# A nanobody against a head-tail adaptor protein, one variant at a time

The target is a head-tail adaptor protein, a type of protein that helps join the head of a phage to its tail. The binder is a nanobody, a single antibody domain that usually meets its target through three loops, CDR1 to CDR3. Both chains are numbered sequentially from their first residue.

Target sequence: MSRPRLNRLLVLEEAVRVADGAGGHRLDWQAKGEVWAEVTAGSGSERAGEFVTLASVPFTIVVRAAPVGAARRPRPEQRFREGARIFRILAVAERDREGHYLSCFAREEVVA
Starting nanobody sequence: EVQLVESGGGLVQAGGSLRLSCVASGIQIGSNVMAWYRQPPGNERDWVATIHGSYTDYADSVKGRFTVSRDNAKNTLYLQMNSLEPEDTATYYCWDFYADIWGQGTLVTVSS

Computed backbone of the complex, before any changes:
Amino acid sequence: MSRPRLNRLLVLEEAVRVADGAGGHRLDWQAKGEVWAEVTAGSGSERAGEFVTLASVPFTIVVRAAPVGAARRPRPEQRFREGARIFRILAVAERDREGHYLSCFAREEVVA
Amino acid sequence: EVQLVESGGGLVQAGGSLRLSCVASGIQIGSNVMAWYRQPPGNERDWVATIHGSYTDYADSVKGRFTVSRDNAKNTLYLQMNSLEPEDTATYYCWDFYADIWGQGTLVTVSS
């Protein structure tokens, strides 16, 4: 594994459920900290029609592994923000056997 | 056509066990990044477990009780669920990162 190039500054955010007063809820996103990341667009299989239904672009986002439990350690269901760009984290795994880096498997959400 | 089909759900008493299966077709799951999610009634999907190669990780609420695994010869992802609690009641979905597909879900109901 080559050393990742952590050259993009992202904000890690966590959803908090807030009651809306009508028996439902809305999500409120709170910043957990900034992290330097390598952001790479995924090269998954393309199939006719399979990528047309969502404004969802796959990304692998690599960060230095903060300790387990630390506020800036990414977890599934959190998101990264880079300005107006949002990357929803769907899975996180160690990138290397020594656990120095995390790969965050994410989808970019695009406002239609 | 790429599909994920979950099975193995049902009604079980608290403290019981179930094993969920997710059979893939149209893709080979290999070492792909895959996950189990669940959607409790009236709630959003919550992350349960991730597998990537030999790496596994779990939501805090299921750690020690649930085990994700896969059998590449059968092209199948598994979720072994032990010591089930009523709060585990949900529709369980498997998900593949690269294809960005979800299965149809299998309902697990845990009664007290």

The starting design sits across several target strands and the loop around Pro76. In CDR1, Val33 touches target Phe105. In CDR2, His52 lies against target Ala93 and Phe105, and Tyr55 against target Ala93 and Glu94. CDR3 supplies Trp95 on target Leu90, Phe97 on target Pro58, Phe105 and Ala106, and Asp100, which forms a salt bridge with target Arg107. The framework helps too: Trp47 covers target Pro76 and Glu77, and the Tyr37 side chain hydrogen-bonds to the backbone of target Leu90.

Structures and outcomes alike are computed, not measured: each verdict reflects how favorably a structure prediction model rates that variant's interface. The template is the best design so far, and each variant is compared with it.

1. The first variant is p.Tyr55Phe, in CDR2. It is a far poorer predicted binder, so the template stays. Tyr55 touches target Ala93 and Glu94; Phe55 slides along to Glu94, Arg95, Asp96 and Arg97, the whole pose shifts, and Trp47 loses its contact with target Glu77. Losing the polar hydroxyl may loosen the original placement, though the contacts show no hydrogen bond from it.

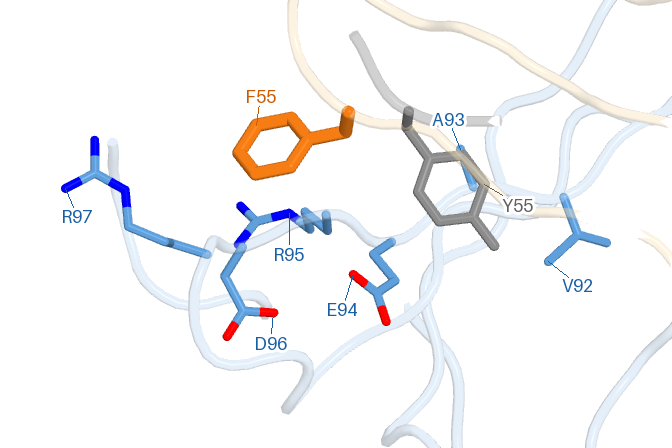
Close-up of p.Tyr55Phe, with the old side chain in gray, the new one in orange and target residues Val92 to Arg97 in blue. Throughout, dashed lines are the polar contacts of just the one model drawn; the text counts only contacts that most of the models share.

2. Next comes p.Ile27Val + p.Trp95Phe + p.Phe97Asp, one substitution in CDR1 and two in CDR3. The calculation strongly disfavors it, and the template is kept. Ile27 only grazes target Arg47, but Trp95 covers Leu90, and Phe97 sits among Pro58, Phe105 and Ala106. The model finds no reliable placement for the trio. A charged Asp97 probably suits that greasy surface badly, though the three effects cannot be separated.

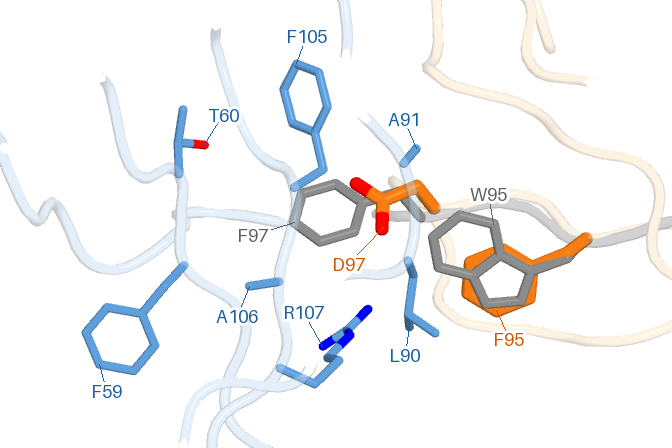
p.Phe97Asp and p.Trp95Phe laid onto the earlier design's pose, near target Leu90, Phe105 and Arg107.

3. Three CDR3 positions change together in p.Trp95Ser + p.Phe97Pro + p.Asp100Phe. Predicted affinity is much lower, and the template does not move. Ser95 loses steady contact with the target, Pro97 touches Leu90 instead of the Phe105 region, and Phe100 meets Leu54 and Arg107 in a shifted pose. Phe100 has no charge with which to keep the salt bridge to target Arg107, a likely part of the loss.

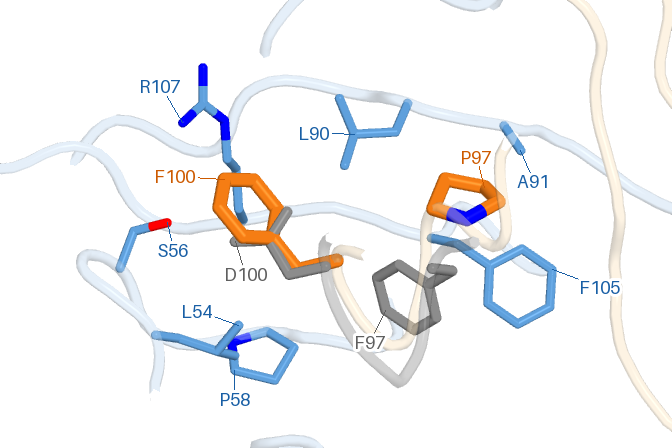
Close-up of p.Phe97Pro and p.Asp100Phe, with target Leu54, Pro58, Phe105 and Arg107 among the residues drawn.

4. The next variant, p.Ile27Val + p.Thr50Leu + p.Tyr55Ser, touches CDR1 once and CDR2 twice. It is expected to be a much weaker binder and is set aside. Ile27 and Thr50 make only slight contact with the target, whereas Tyr55 rests on Ala93 and Glu94. No dependable pose emerges. Ser55 is too small to replace the aromatic surface of Tyr55, which may matter most here, but the combination leaves this open.

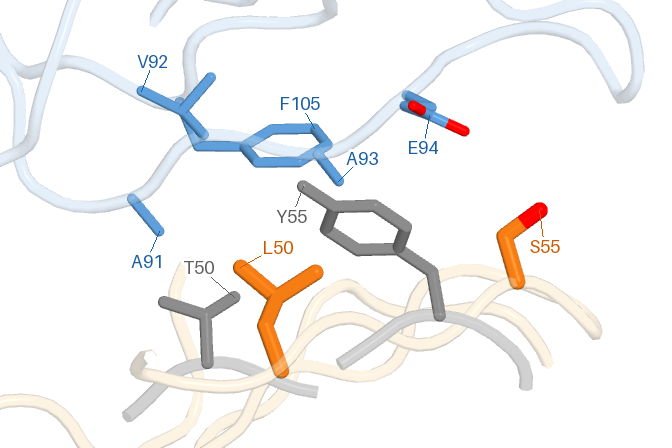
Close-up of p.Thr50Leu and p.Tyr55Ser beside target Ala91, Val92, Ala93 and Glu94.

5. p.Tyr55Pro + p.Phe97Trp + p.Asp100Tyr spans CDR2 and CDR3. The substitutions are predicted to be strongly deleterious together, leaving the template unchanged. The positions normally contact target Ala93 and Glu94, the Pro58 and Phe105 patch, and Arg107, and the new side chains have no trustworthy placement there. Tyr100 cannot supply the negative charge that Asp100 offers Arg107, a plausible contributor.

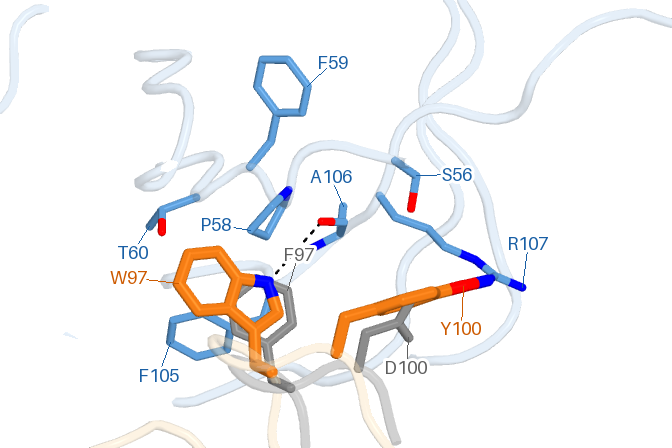
Close-up of p.Phe97Trp and p.Asp100Tyr, with target Pro58, Phe105 and Arg107 among the residues drawn.

6. A single CDR3 substitution follows: p.Phe97His. It is predicted to be about neutral, and the template is retained. His97 still touches target Phe105 and keeps the hydrogen bond from its backbone to Arg107, but gives up Pro58 and Ala106. Elsewhere, Trp95 gains target Ala91 while His52 loses Phe105. Histidine is also an aromatic ring, which may be why it is tolerated in this background.

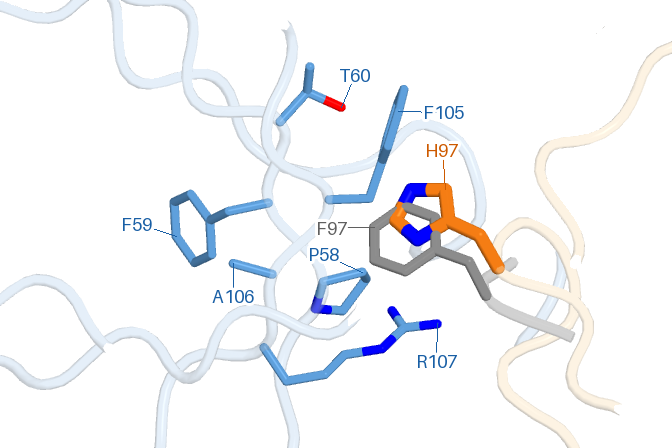
Close-up of p.Phe97His, with target Pro58, Phe105 and Arg107 among the residues drawn.

7. In CDR1, p.Val33Thr exchanges a methyl group for a hydroxyl on a side chain of similar size. The variant is a better predicted binder and becomes the new template. Val33 touches target Phe105, and so does Thr33; the listed contacts therefore do not explain the gain.

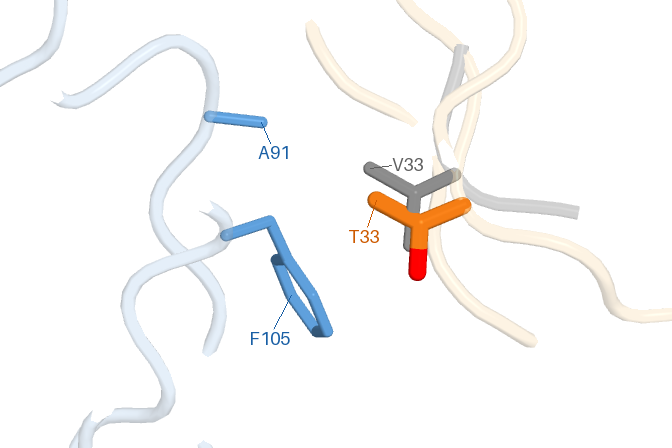
Close-up of p.Val33Thr beside target Ala91 and Phe105.

8. Working from the Thr33 template, p.His52Phe alters CDR2. The calculation disfavors it by a wide margin, so Thr33 with His52 remains the template. His52 bridges target Ala93 and Phe105; Phe52 keeps only Phe105. The pose shifts, and Trp47 trades Glu77, including its backbone hydrogen bond, for Val92. The bulkier, wholly nonpolar ring may not fit the original arrangement.

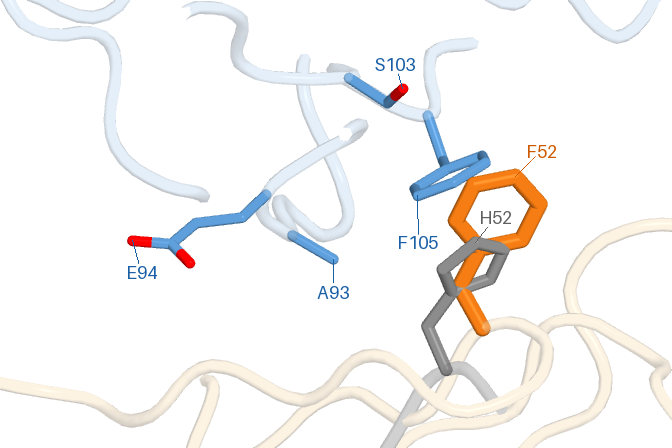
Close-up of p.His52Phe, with target Ala93, Glu94, Ser103 and Phe105.

9. One residue in each CDR changes in p.Thr33Glu + p.Tyr55Leu + p.Tyr98Leu. It is expected to be a far weaker binder, and the template holds. Thr33 sits on target Phe105, Tyr55 on Ala93 and Glu94, and Tyr98 just brushes Leu54. The model offers no confident arrangement for the replacements. Placing a charged Glu33 against aromatic Phe105 is a probable problem, but its share is unknown.

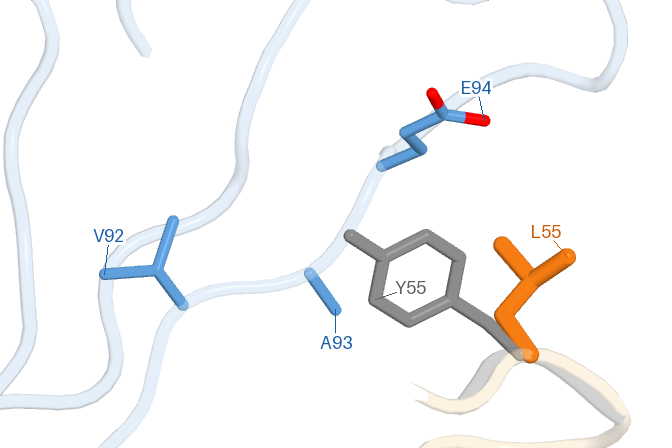
p.Tyr55Leu laid onto the earlier design's pose, beside target Val92, Ala93 and Glu94.

10. p.Ala99Met lengthens a small CDR3 side chain. Predicted affinity is much lower, and Ala99 stays in the template. Ala99 makes only marginal contact with target Leu54, and Met99 does little more against Arg107. Yet the pose shifts: Trp47 leaves Glu77 for Val92, and His52 loses Ala93. The added bulk may disturb the loop more than it helps contact.

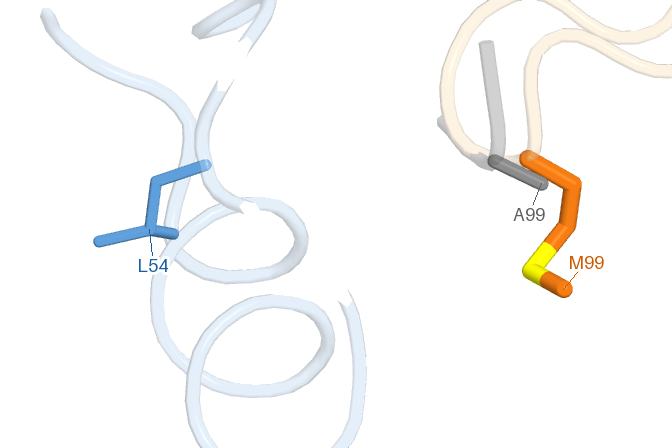
Close-up of p.Ala99Met beside target Leu54.

11. The next combination is p.Thr33Tyr + p.His52Asn + p.Tyr98Leu. It proves a far poorer predicted binder, and nothing carries forward. Thr33 and His52 both touch target Phe105, with His52 also on Ala93, while Tyr98 is peripheral. No firm pose is predicted. Tyr33 is much larger than Thr33 and may crowd the site, although the other two changes could be responsible.

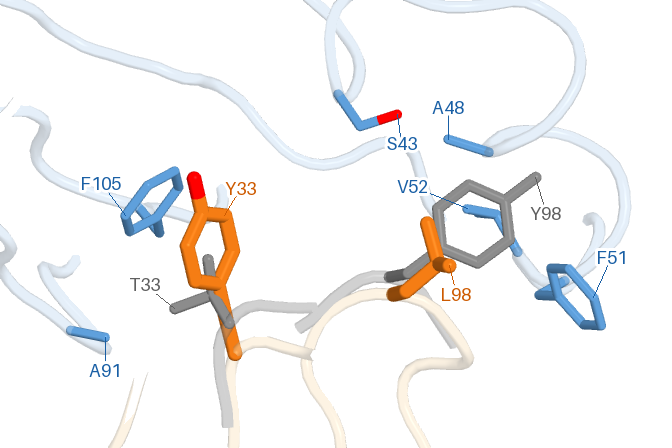
Close-up of p.Thr33Tyr and p.Tyr98Leu, with target Ser43, Phe51, Ala91 and Phe105 among the residues drawn.

12. Position 55 returns alone, as p.Tyr55Arg. This is predicted to be strongly deleterious, and Tyr55 remains. Arg55 leaves target Ala93 and reaches Glu94, Asp96 and Arg97 in a shifted pose, while Trp47 loses Glu77. Two acidic target residues are nearby, but Arg55 also lies close to the like charge of Arg97, which may offset their attraction.

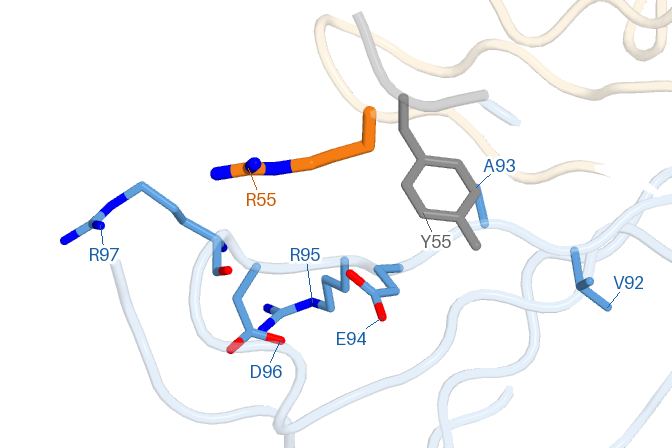
Close-up of p.Tyr55Arg beside target Ala93, Glu94, Asp96 and Arg97.

13. p.Thr33Gly + p.Phe97Leu + p.Asp100Ser trims three side chains. The calculation finds it much less favorable, and the template survives intact. Those positions hold target Phe105, the Pro58 and Phe105 patch, and Arg107 respectively; the variant has no reliable pose. Neutral Ser100 cannot form the salt bridge to Arg107, one likely cost among three possible ones.

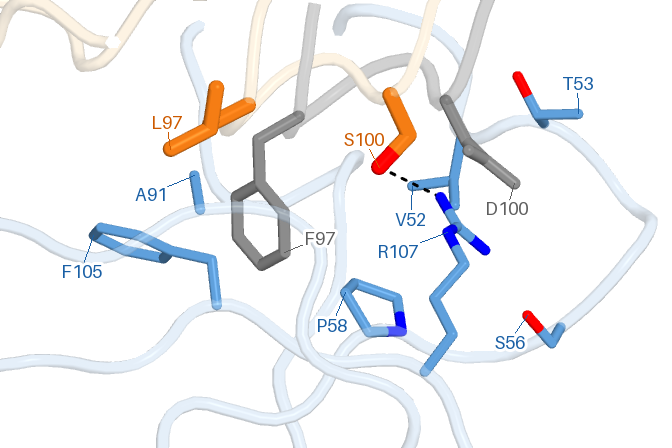
Close-up of p.Phe97Leu and p.Asp100Ser, with target Pro58, Phe105 and Arg107 among the residues drawn.

14. Here CDR2 and CDR3 change together, as p.His52Leu + p.Phe97Leu + p.Ala99Tyr. Binding is expected to be far weaker, so the template is unchanged. His52 and Phe97 normally share target Phe105, and Ala99 sits at the edge by Leu54. The prediction gives no confident placement. Leu52 and Leu97 both lack an aromatic ring to set against Phe105, a possible reason.

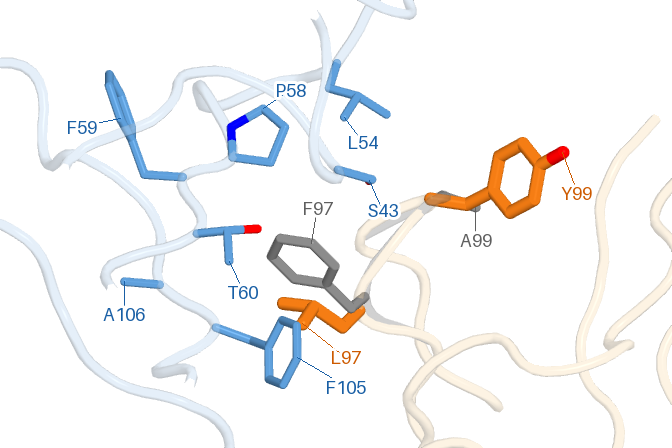
p.Phe97Leu and p.Ala99Tyr laid onto the earlier design's pose, with target Leu54, Pro58 and Phe105 among the residues drawn.

15. p.Phe97His appears again, now beside Thr33 rather than Val33. This time it is a far poorer predicted binder, and Phe97 is kept. His97 touches target Pro58 and Phe105 and even gains hydrogen bonds, from its side chain to the backbone of Phe59 and Ala106 and from its own backbone to Arg107. However, the pose shifts and Trp47 loses Glu77. Local gains evidently do not guarantee a better interface overall.

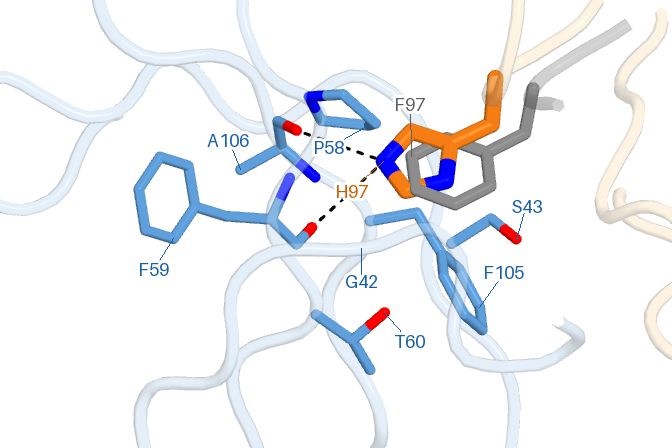
Close-up of p.Phe97His in the Thr33 background, with target Pro58, Phe59, Phe105 and Ala106 among the residues drawn.

16. p.Thr33Val + p.Tyr98Asn + p.Asp100Glu restores the original residue 33 and alters two CDR3 positions. Predicted affinity falls sharply, and the template stands. Val33 still touches target Phe105, and Glu100 keeps the salt bridge with Arg107 while lying against Pro58. Framework Glu44 loses a salt bridge with target Arg17, and His52 loses Phe105. These modest changes do not clearly account for so large a drop.

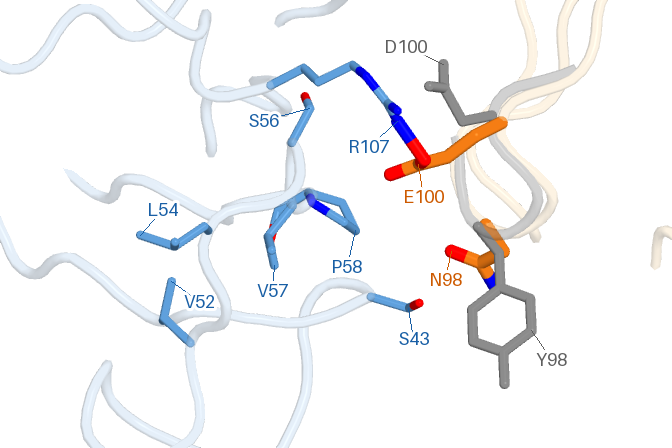
Close-up of p.Asp100Glu and p.Tyr98Asn, with target Ser43, Leu54, Pro58 and Arg107 among the residues drawn.

17. p.Tyr55Phe is now tried by itself in the Thr33 template. It is strongly disfavored by the calculation, and Tyr55 stays. As with Val33, Phe55 moves toward target Arg95, Asp96 and Arg97, away from Ala93. Trp47 gives up Glu77, and His52 gives up Ala93. The missing hydroxyl may again make the original placement less secure.

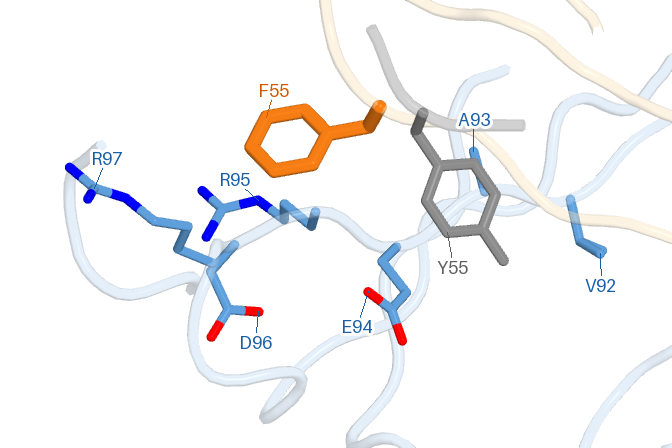
Close-up of p.Tyr55Phe in the Thr33 background, beside target Ala93, Glu94, Arg95 and Arg97.

18. The same CDR2 change joins two in CDR3: p.Tyr55Phe + p.Trp95Ile + p.Tyr98Gly. The variant is predicted to be a better binder and becomes the template. Phe55 now keeps target Ala93 and Glu94. Ile95 and Gly98 make no steady contact, but the pose shifts so that Phe97 reaches Leu90 and Ala91, giving up Pro58. Smaller side chains at 95 and 98 may give Phe97 and Phe55 room to settle, although the two were not tested apart.

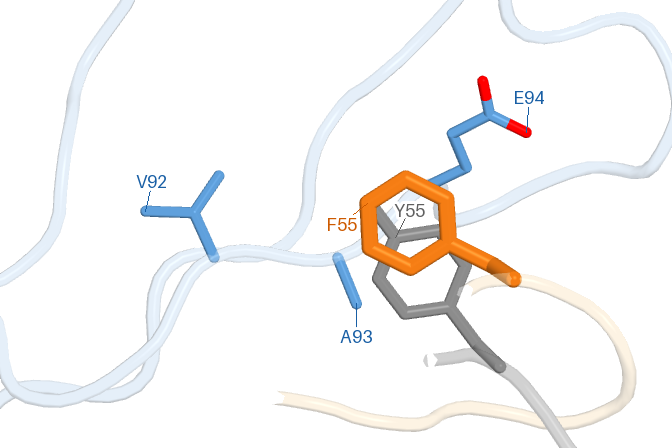
Close-up of p.Tyr55Phe, from the variant that also carries p.Trp95Ile and p.Tyr98Gly, beside target Val92, Ala93 and Glu94.

This last template is the best design overall, and it is a far better predicted binder than the start. It carries p.Val33Thr + p.Tyr55Phe + p.Trp95Ile + p.Tyr98Gly.

Final nanobody sequence: EVQLVESGGGLVQAGGSLRLSCVASGIQIGSNTMAWYRQPPGNERDWVATIHGSFTDYADSVKGRFTVSRDNAKNTLYLQMNSLEPEDTATYYCIDFGADIWGQGTLVTVSS

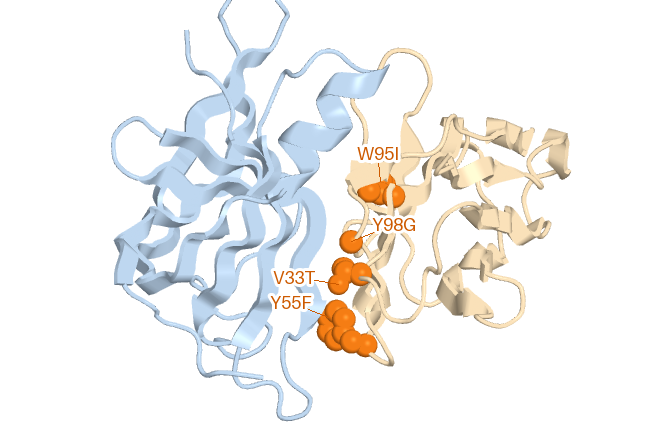
The whole final complex, with the target in pale blue, the binder in pale orange and the side chains that differ from the start as orange spheres.

What this target wants from a binder, as far as the predictions show, is an aromatic and nonpolar core with a well-placed negative charge at its edge. Position 97 favors Phe, which in the final design covers target Leu90, Ala91 and Phe105; His is tolerated in only one background, and Asp, Pro, Trp and Leu appear only in failed combinations. Position 55 favors an aromatic residue against target Ala93 and Glu94. Phe works there only alongside Ile95 and Gly98, and Arg fails by itself.

At position 100, the predictions favor Asp facing target Arg107. Every replacement came with other changes, and Glu fared badly even with the salt bridge intact, so charge alone may not suffice. Position 33 favors small, polar Thr against Phe105, position 52 favors His over Phe, and position 99 favors small Ala over Met. Position 95 need not be a large aromatic, nor position 98 a Tyr, once the rest of the interface adjusts.

The framework deserves equal care. Trp47 keeps target Pro76 and Glu77 in the final design, and several poor variants lose its Glu77 contact. Asp46 remains near the like charge of Glu77, an apparent weakness that no variant tests. Above all, the predictions advise against judging a substitution by its own contacts alone: the same change can fail in one background and belong to a success in another.